The target is a hydrolase from Curtobacterium.

Target sequence: MLDLFGLRVPPHRSDELWGDSAFEHPPVAGVKNLDLVLFNETDHAWGAHVALMVPTGLLHLSAEVGRPTLWQWSDFSLRTRYRTVIGAVRIVR

Starting minibinder sequence: SEELERALDEFEDAIRELIRAVRDIRDGDERNDDSRLVKAFRRVLDRFERRARSTDNPEIRRRLAALIVFVQSMLDSLEDYVDSS

A model of the two together, with the target as the first chain:
């Protein structure tokens, strides 16, 4: 059974990810490729939306598009759901 | 440590595979493109999960756990979308 190996069960939530002091939290101005960036309507990390910074934009699952897609920062700031950048979490490098 | 640095290179390479798959879909817009995305995300997820189970390094495991959350949530939603289409 695939879920016996944890394949379908996420080990962390965005709130737990943000609260993990073991990770560096660079300022938005210092975001590098492969940082995770958290967005929300408010400044709360609970329920925050997560995107991955890459050279050509932010890779994320867009409920609006219905699949993984690459957006620019302006695509997020145009929507109320994503108007607050909570911050970044450096997982790689 | 050198072990961590090598692991980070591996993670970067795997993420580049996902980025390429997403770019190909955006540019191509073919009916089988969702199947290719599922395969790419599944492949990377499987690789991360195997690496997380096999490593004794807690820093590597912690970073993999965060990446697995990201990739798993995208894969789950993508599979639901494909199945409902």
């Amino acid at each position: 059974m695939l879920d016996l190996f944890g394949l379908r069960v996420p080990p962390h939530r965005s709130d737990e990810l943000w609260g993990d002091s073991a990770f560096e939290h660079p300022p938005v101005a210092g975001v590098k490729n492969l940082d995770l960036v958290l967005f929300n309507e408010t400044d709360h990390a609970w329920g925050a939306h997560v995107a991955l910074m890459v050279p050509t934009g932010l890779l994320h699952l867009s409920a609006e598009v219905g699949r993984p897609t690459l957006w620019q920062w302006s695509d997020f700031s145009l929507r109320t759901r994503y108007r607050t950048v909570i911050g970044a979490v450096r997982i790689v490098r | 440590s050198e072990e961590l640095e090598r692991a980070l290179d591996e993670f970067e390479d795997a993420i580049r595979e996902l980025i390429r798959a997403v770019r190909d879909i955006r540019d191509g817009d073919e009916r089988n493109d969702d199947s290719r995305l599922v395969k790419a995300f599944r492949r990377v997820l499987d690789r991360f999960e195997r690496r997380a189970r096999s490593t004794d390094n807690p820093e590597i495991r912690r970073r993999l756990a965060a990446l697995i959350v990201f990739v798993q949530s995208m894969l789950d939603s993508l599979e639901d979308y494909v199945d409902s289409s």

Structures and binding changes alike are computed rather than measured, reflecting how a model rates each variant's interface.

## Variant 1: E79K

Problem: The starting design is the first incumbent, the best design so far. Its E79, on helix 3, has no steady contact with the target. What does E79K do?

Solution: Predicted affinity is essentially unchanged, and the incumbent stays. K79 makes no steady contact either, which probably explains why reversing the charge matters little. The pose shifts, and binder V22 loses target L70.

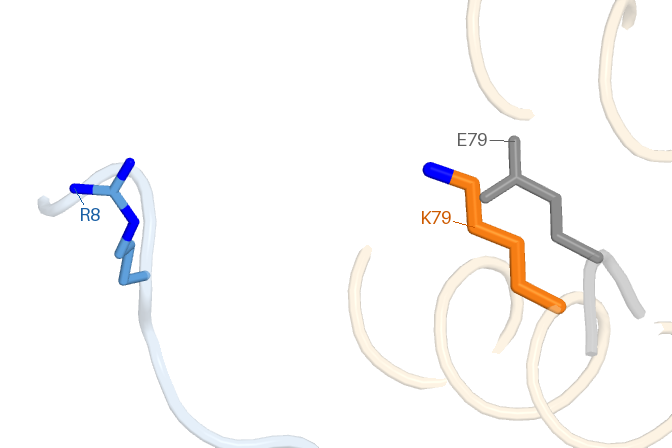
E79K near target R8, with the old side chain gray, the new one orange and target residues blue. Dashes in these pictures mark polar contacts in a single prediction; the text follows the consensus of the predictions, so the two can differ.

## Variant 2: R53K

Problem: Binder R53, on helix 2, has no lasting contact with the target. How does R53K fare?

Solution: Predicted binding holds level, so the mutation is dropped. Lysine keeps the positive charge and likewise stays clear of the target. Elsewhere, binder L37 comes to rest against target P68, without evident benefit.

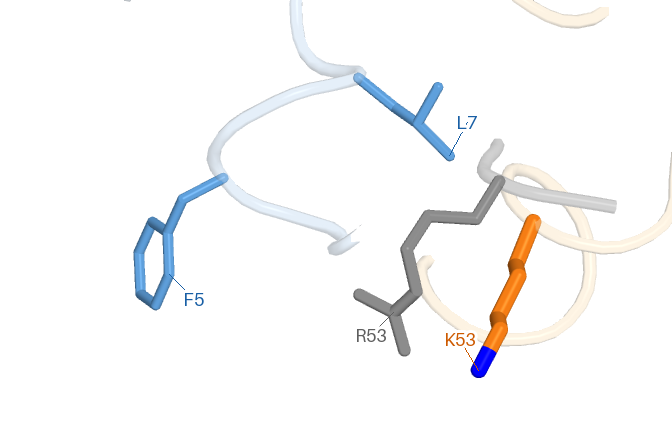
R53K, shown with target F5 and L7.

## Variant 3: I68W

Problem: Binder I68, on helix 3, does not reliably reach the target. What follows from the much larger side chain of I68W?

Solution: The incumbent remains, as predicted affinity hardly moves. W68 packs against target L4 and F5, and in a shifted pose binder A52 and A65 also meet F5. However, binder L8 loses target R93 and binder R62 loses target F23, so gains and losses may cancel.

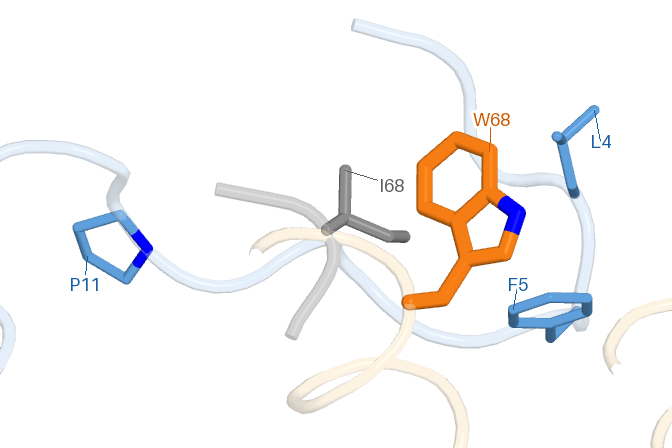
I68W, shown with target L4, F5 and P11.

## Variant 4: R23H

Problem: Binder R23, on helix 1, only grazes target T56 and L70. Does R23H change predicted binding?

Solution: Not appreciably, and it is not kept. H23 lies against target L70, while binder L37 and R53 pick up target P68 and F5. Binder V22, R63 and M74 lose their packing with target L70, I91 and L59, respectively. Contact seems to be redistributed with no net gain.

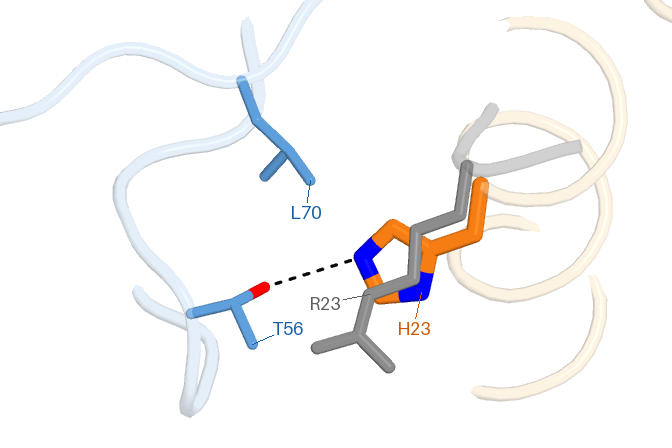
R23H, shown with target T56 and L70.

## Variant 5: E12K

Problem: Binder E12, on helix 1, packs against target L34 and forms a salt bridge with target R93. What happens when E12K reverses its charge?

Solution: Predicted affinity stays about the same, as does the incumbent. K12 packs against target L34, V92 and R93 and hydrogen bonds to the R93 backbone. The salt bridges from binder positions 9 and 12 to R93 disappear, suggesting that they are weak contributors or that the new contacts replace them.

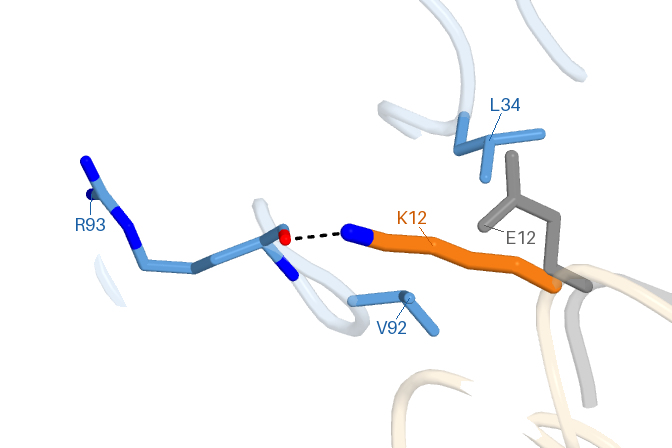
E12K, shown with target L34, V92 and R93.

## Variant 6: R63L

Problem: Binder R63, on helix 3, lies against target I91 and hydrogen bonds to its backbone. What is the effect of R63L?

Solution: Predicted binding is no stronger or weaker to speak of, so leucine is not adopted. L63 packs against target I91 and V92 but cannot make the side-chain hydrogen bond. As the pose shifts, binder L4 meets target V92 and binder E12 hydrogen bonds to target N33, while binder E5, L8 and D9 let go of target R93. The exchange appears roughly even.

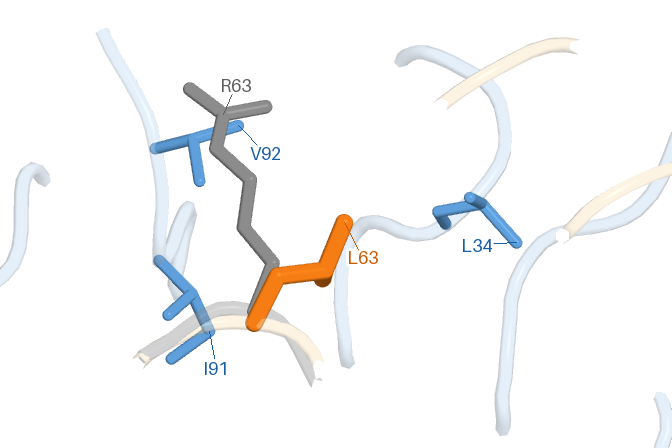
R63L, with the old binder laid onto the new pose, shown with target L34, I91 and V92.

## Variant 7: E5D

Problem: Binder E5, on helix 1, forms a salt bridge with target R93. How does shortening it through E5D play out?

Solution: There is little change in predicted affinity, and the incumbent stands. D5 has no steady target contact, so this bridge looks dispensable. Farther away, binder L37 gains target P68, while binder V22 and M74 lose target L70 and L59.

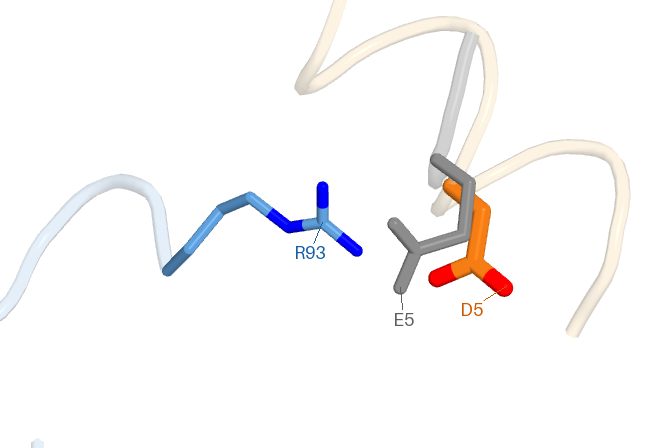
E5D, shown with target R93.

## Variant 8: R63A

Problem: The incumbent still has R63 packed against target I91 and hydrogen bonded to its backbone. What does R63A do?

Solution: Predicted affinity rises sharply, and this variant becomes the incumbent. A63 still touches I91, but the pose shifts: binder L8 and F11 now pack against target L34, and binder I19 against target L59. Binder E5 and D9 lose their salt bridges to target R93, and binder L8 leaves it too.

Leucine also gave up the hydrogen bond and those bridges, without a comparable gain. The likely advantage is therefore alanine's small size, which may let helix 1 settle onto the hydrophobic side chains of the target's strands.

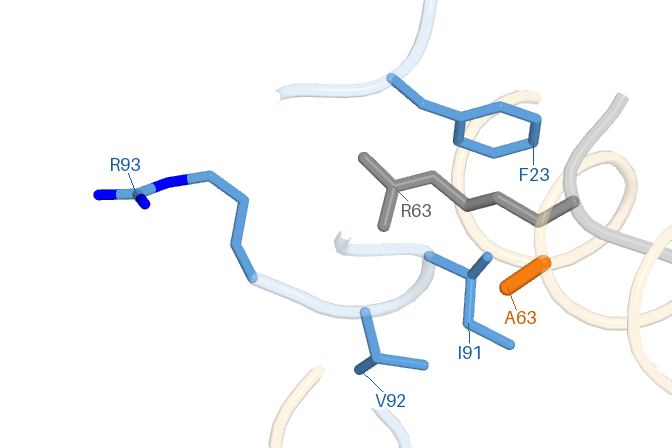
R63A, shown with target F23, I91, V92 and R93.

## Variant 9: E12D

Problem: In the incumbent, which now carries R63A, binder E12 packs against target L34. How does E12D compare?

Solution: The two are about equal in predicted affinity, so glutamate stays. D12 trades the L34 contact for a hydrogen bond to target N33, and binder I19 and R23 lose target L70. Together with the earlier lysine result, this suggests a tolerant position.

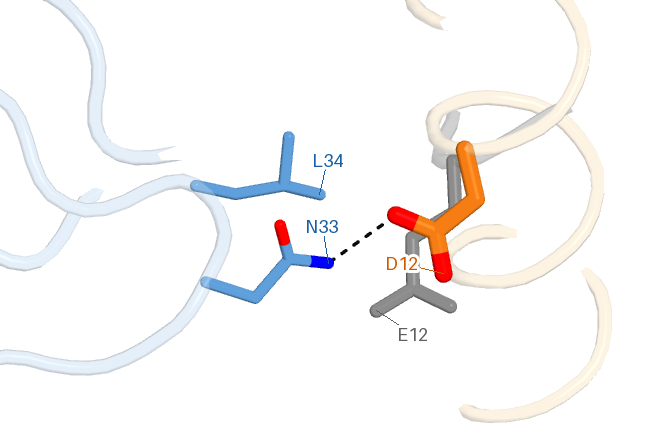
E12D, shown with target N33 and L34.

## Variant 10: L8R

Problem: Binder L8, on helix 1, packs against the hydrophobic target residues L34 and V92. What comes of putting a charge there with L8R?

Solution: Predicted binding is stronger, and the new incumbent carries L8R + R63A. R8 gives up L34 but keeps its packing against V92 and hydrogen bonds to the backbones of target N33 and V92. Binder E59 also gains a salt bridge with target R93. Arginine's long stem can supply nonpolar contact while its tip reaches backbone carbonyls, which plausibly outweighs the like charge of nearby target K32.

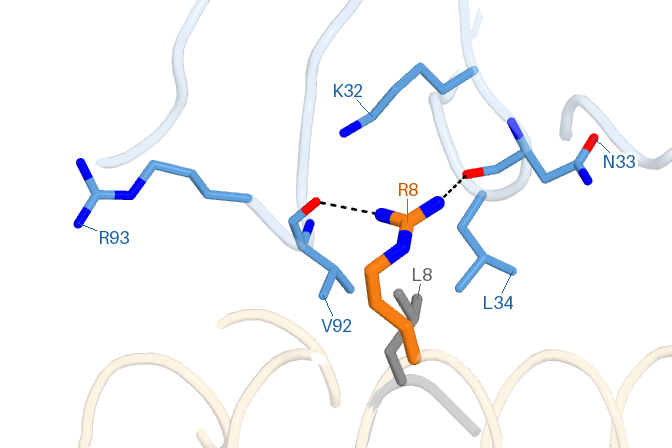
L8R, shown with target K32, N33, L34, V92 and R93.

## Variant 11: M74N

Problem: Binder M74, on helix 3, nestles among target L59, H60, L61 and P68. What does the smaller, polar side chain of M74N do?

Solution: Predicted affinity is little affected, and methionine is retained. N74 touches only L61, hydrogen bonding to its backbone, while binder L37 meets target R67. The polar bond to the strand may make up for the lost packing.

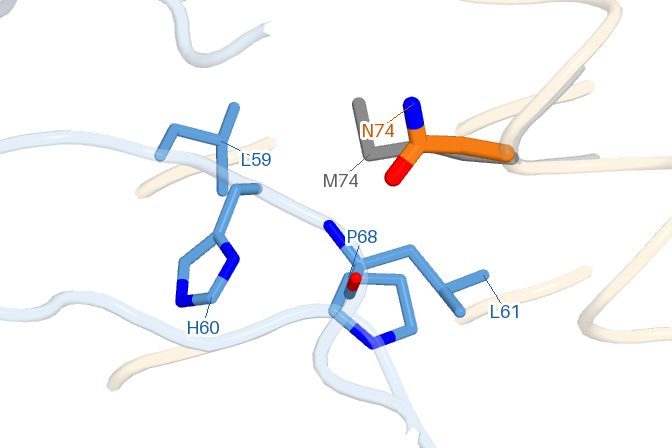
M74N, shown with target L59, H60, L61 and P68.

## Variant 12: I25T

Problem: Binder I25, on helix 1, rests against target R67. Does I25T make a difference?

Solution: Hardly any shows in predicted binding, and the incumbent is unchanged. The smaller threonine only brushes R67, so close packing here probably contributes little.

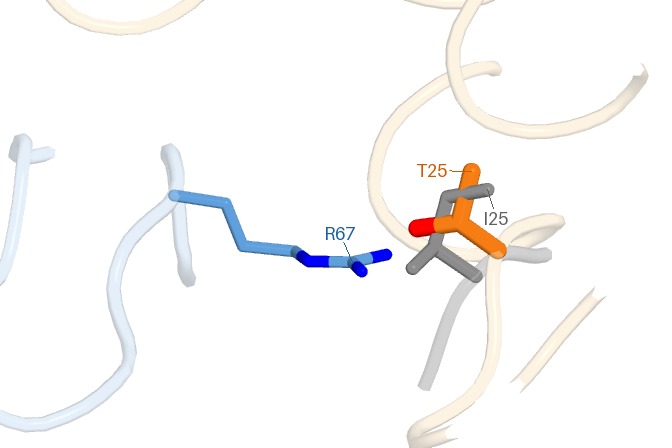
I25T, shown with target R67.

## Variant 13: S73D

Problem: Binder S73, on helix 3, makes glancing contact with target L61. What does adding a negative charge through S73D achieve?

Solution: Predicted affinity remains much as it was, so serine stays. D73 only skims target H12 and L61, apparently too loosely for its charge to matter. Binder R8 loses its hydrogen bond to the backbone of target V92, suggesting that this particular bond is not essential.

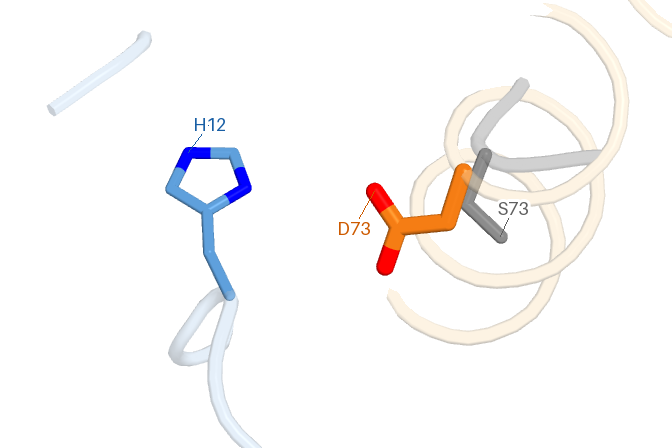
S73D, shown with target H12.

## Variant 14: R8I

Problem: Binder R8 sits near the positive charge of target K32, packs against target V92 and hydrogen bonds to the backbones of target N33 and V92. How does R8I fare?

Solution: Predicted affinity falls, and the incumbent keeps its arginine. I8 still packs against V92 and removes the like-charge pairing, but its side chain cannot form hydrogen bonds. Both leucine and isoleucine trail arginine, which suggests that reaching the target backbone is worth more here than a purely hydrophobic side chain.

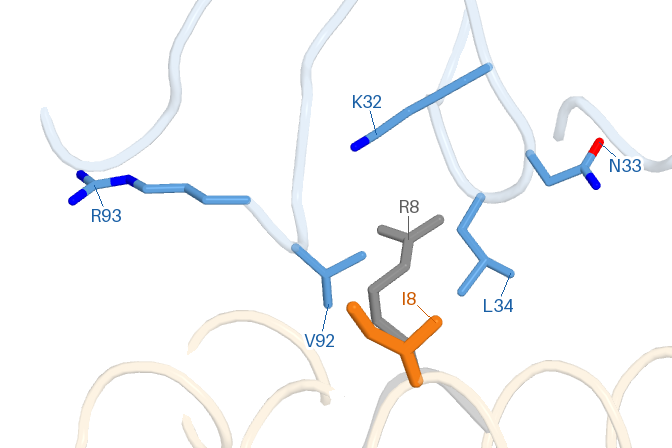
R8I, shown with target K32, N33, L34, V92 and R93.

## Variant 15: V69N

Problem: Binder V69, on helix 3, lightly touches target P10 and P11. What is the result of V69N?

Solution: Predicted binding is comparable, and the mutation is set aside. N69 packs against target H12, while binder I19 loses target L70. The position seems peripheral enough to accept either a polar or a nonpolar residue.

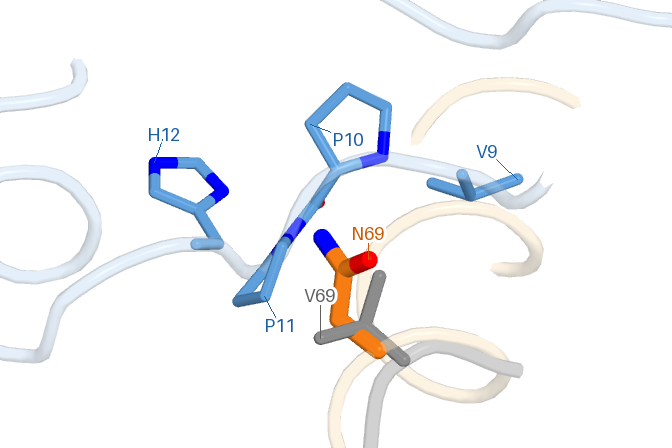
V69N, shown with target V9, P10, P11 and H12.

## Variant 16: I25W

Problem: Binder I25 still lies against target R67. What happens with the large aromatic ring of I25W?

Solution: The incumbent holds, with predicted affinity virtually the same. Tryptophan can stack against arginine, and W25 does pack against R67, but it finds no new partner. Since threonine performs similarly, size appears unimportant here.

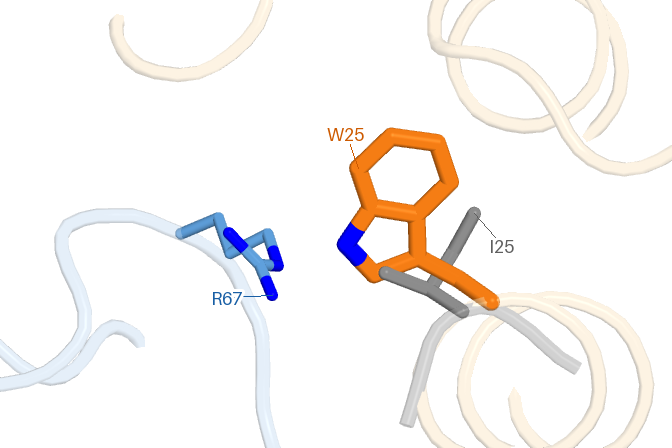
I25W, shown with target R67.

## Variant 17: R23F

Problem: In the current pose, binder R23 packs against target T56 and L70. How does R23F compare?

Solution: Predicted affinity shows no real change, so arginine remains. F23 keeps L70 but loses T56, and binder Y81 gains target L61. As with histidine earlier, a ring seems to offer L70 no better a partner than arginine does.

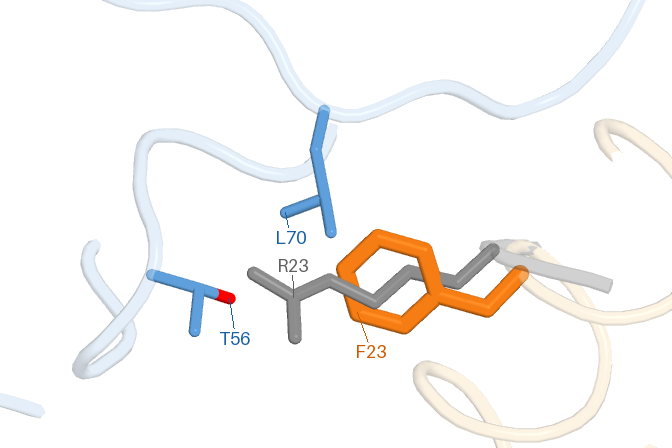
R23F, shown with target T56 and L70.

## The overall best design

The best design is L8R + R63A, with far higher predicted affinity than the start and a confidently modelled interface.

Final sequence: SEELERARDEFEDAIRELIRAVRDIRDGDERNDDSRLVKAFRRVLDRFERRARSTDNPEIRRALAALIVFVQSMLDSLEDYVDSS

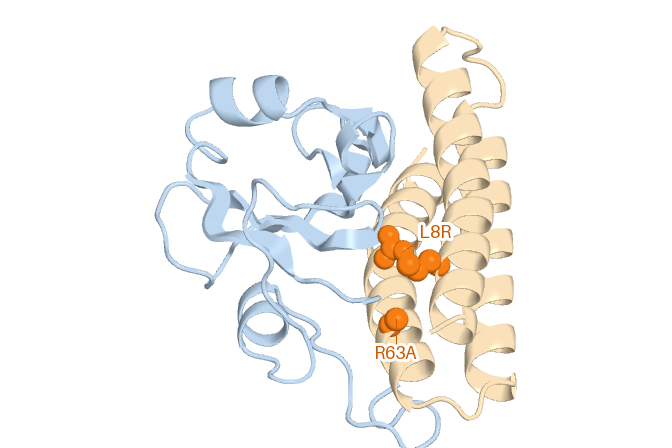
The final complex, with the target pale blue, the binder pale orange and side chains that differ from the start as orange spheres.

## What this target wants

The predictions favor hydrophobic packing from helices 1 and 3 onto the target's strands. Binder F11, I15, L18, I19 and V22 cover target L34, L52, V54, L59, P68, T69 and L70. Binder F70 sits among target L36, V50, A51, L52 and L59, with binder M74, S77 and L78 extending the contact to target L61 and P68. Binder A66 and L67 meet target I91. Of these positions only 74 is varied, so the others' importance is inferred from the structure.

The clearest predicted preferences are for a small residue, alanine, at binder position 63 near target I91, and for arginine at position 8, where it can reach the target backbone around N33 and V92. They argue against bulk at 63 and purely aliphatic residues at 8.

Binder positions 12, 23, 25, 53, 68, 69, 73, 74 and 79 tolerate the substitutions tried, with no clear predicted gain from added aromatic rings or altered charge. The starting salt bridges from helix 1 to target R93 appear expendable, and the predictions give no reason to preserve them at the cost of packing against the strands.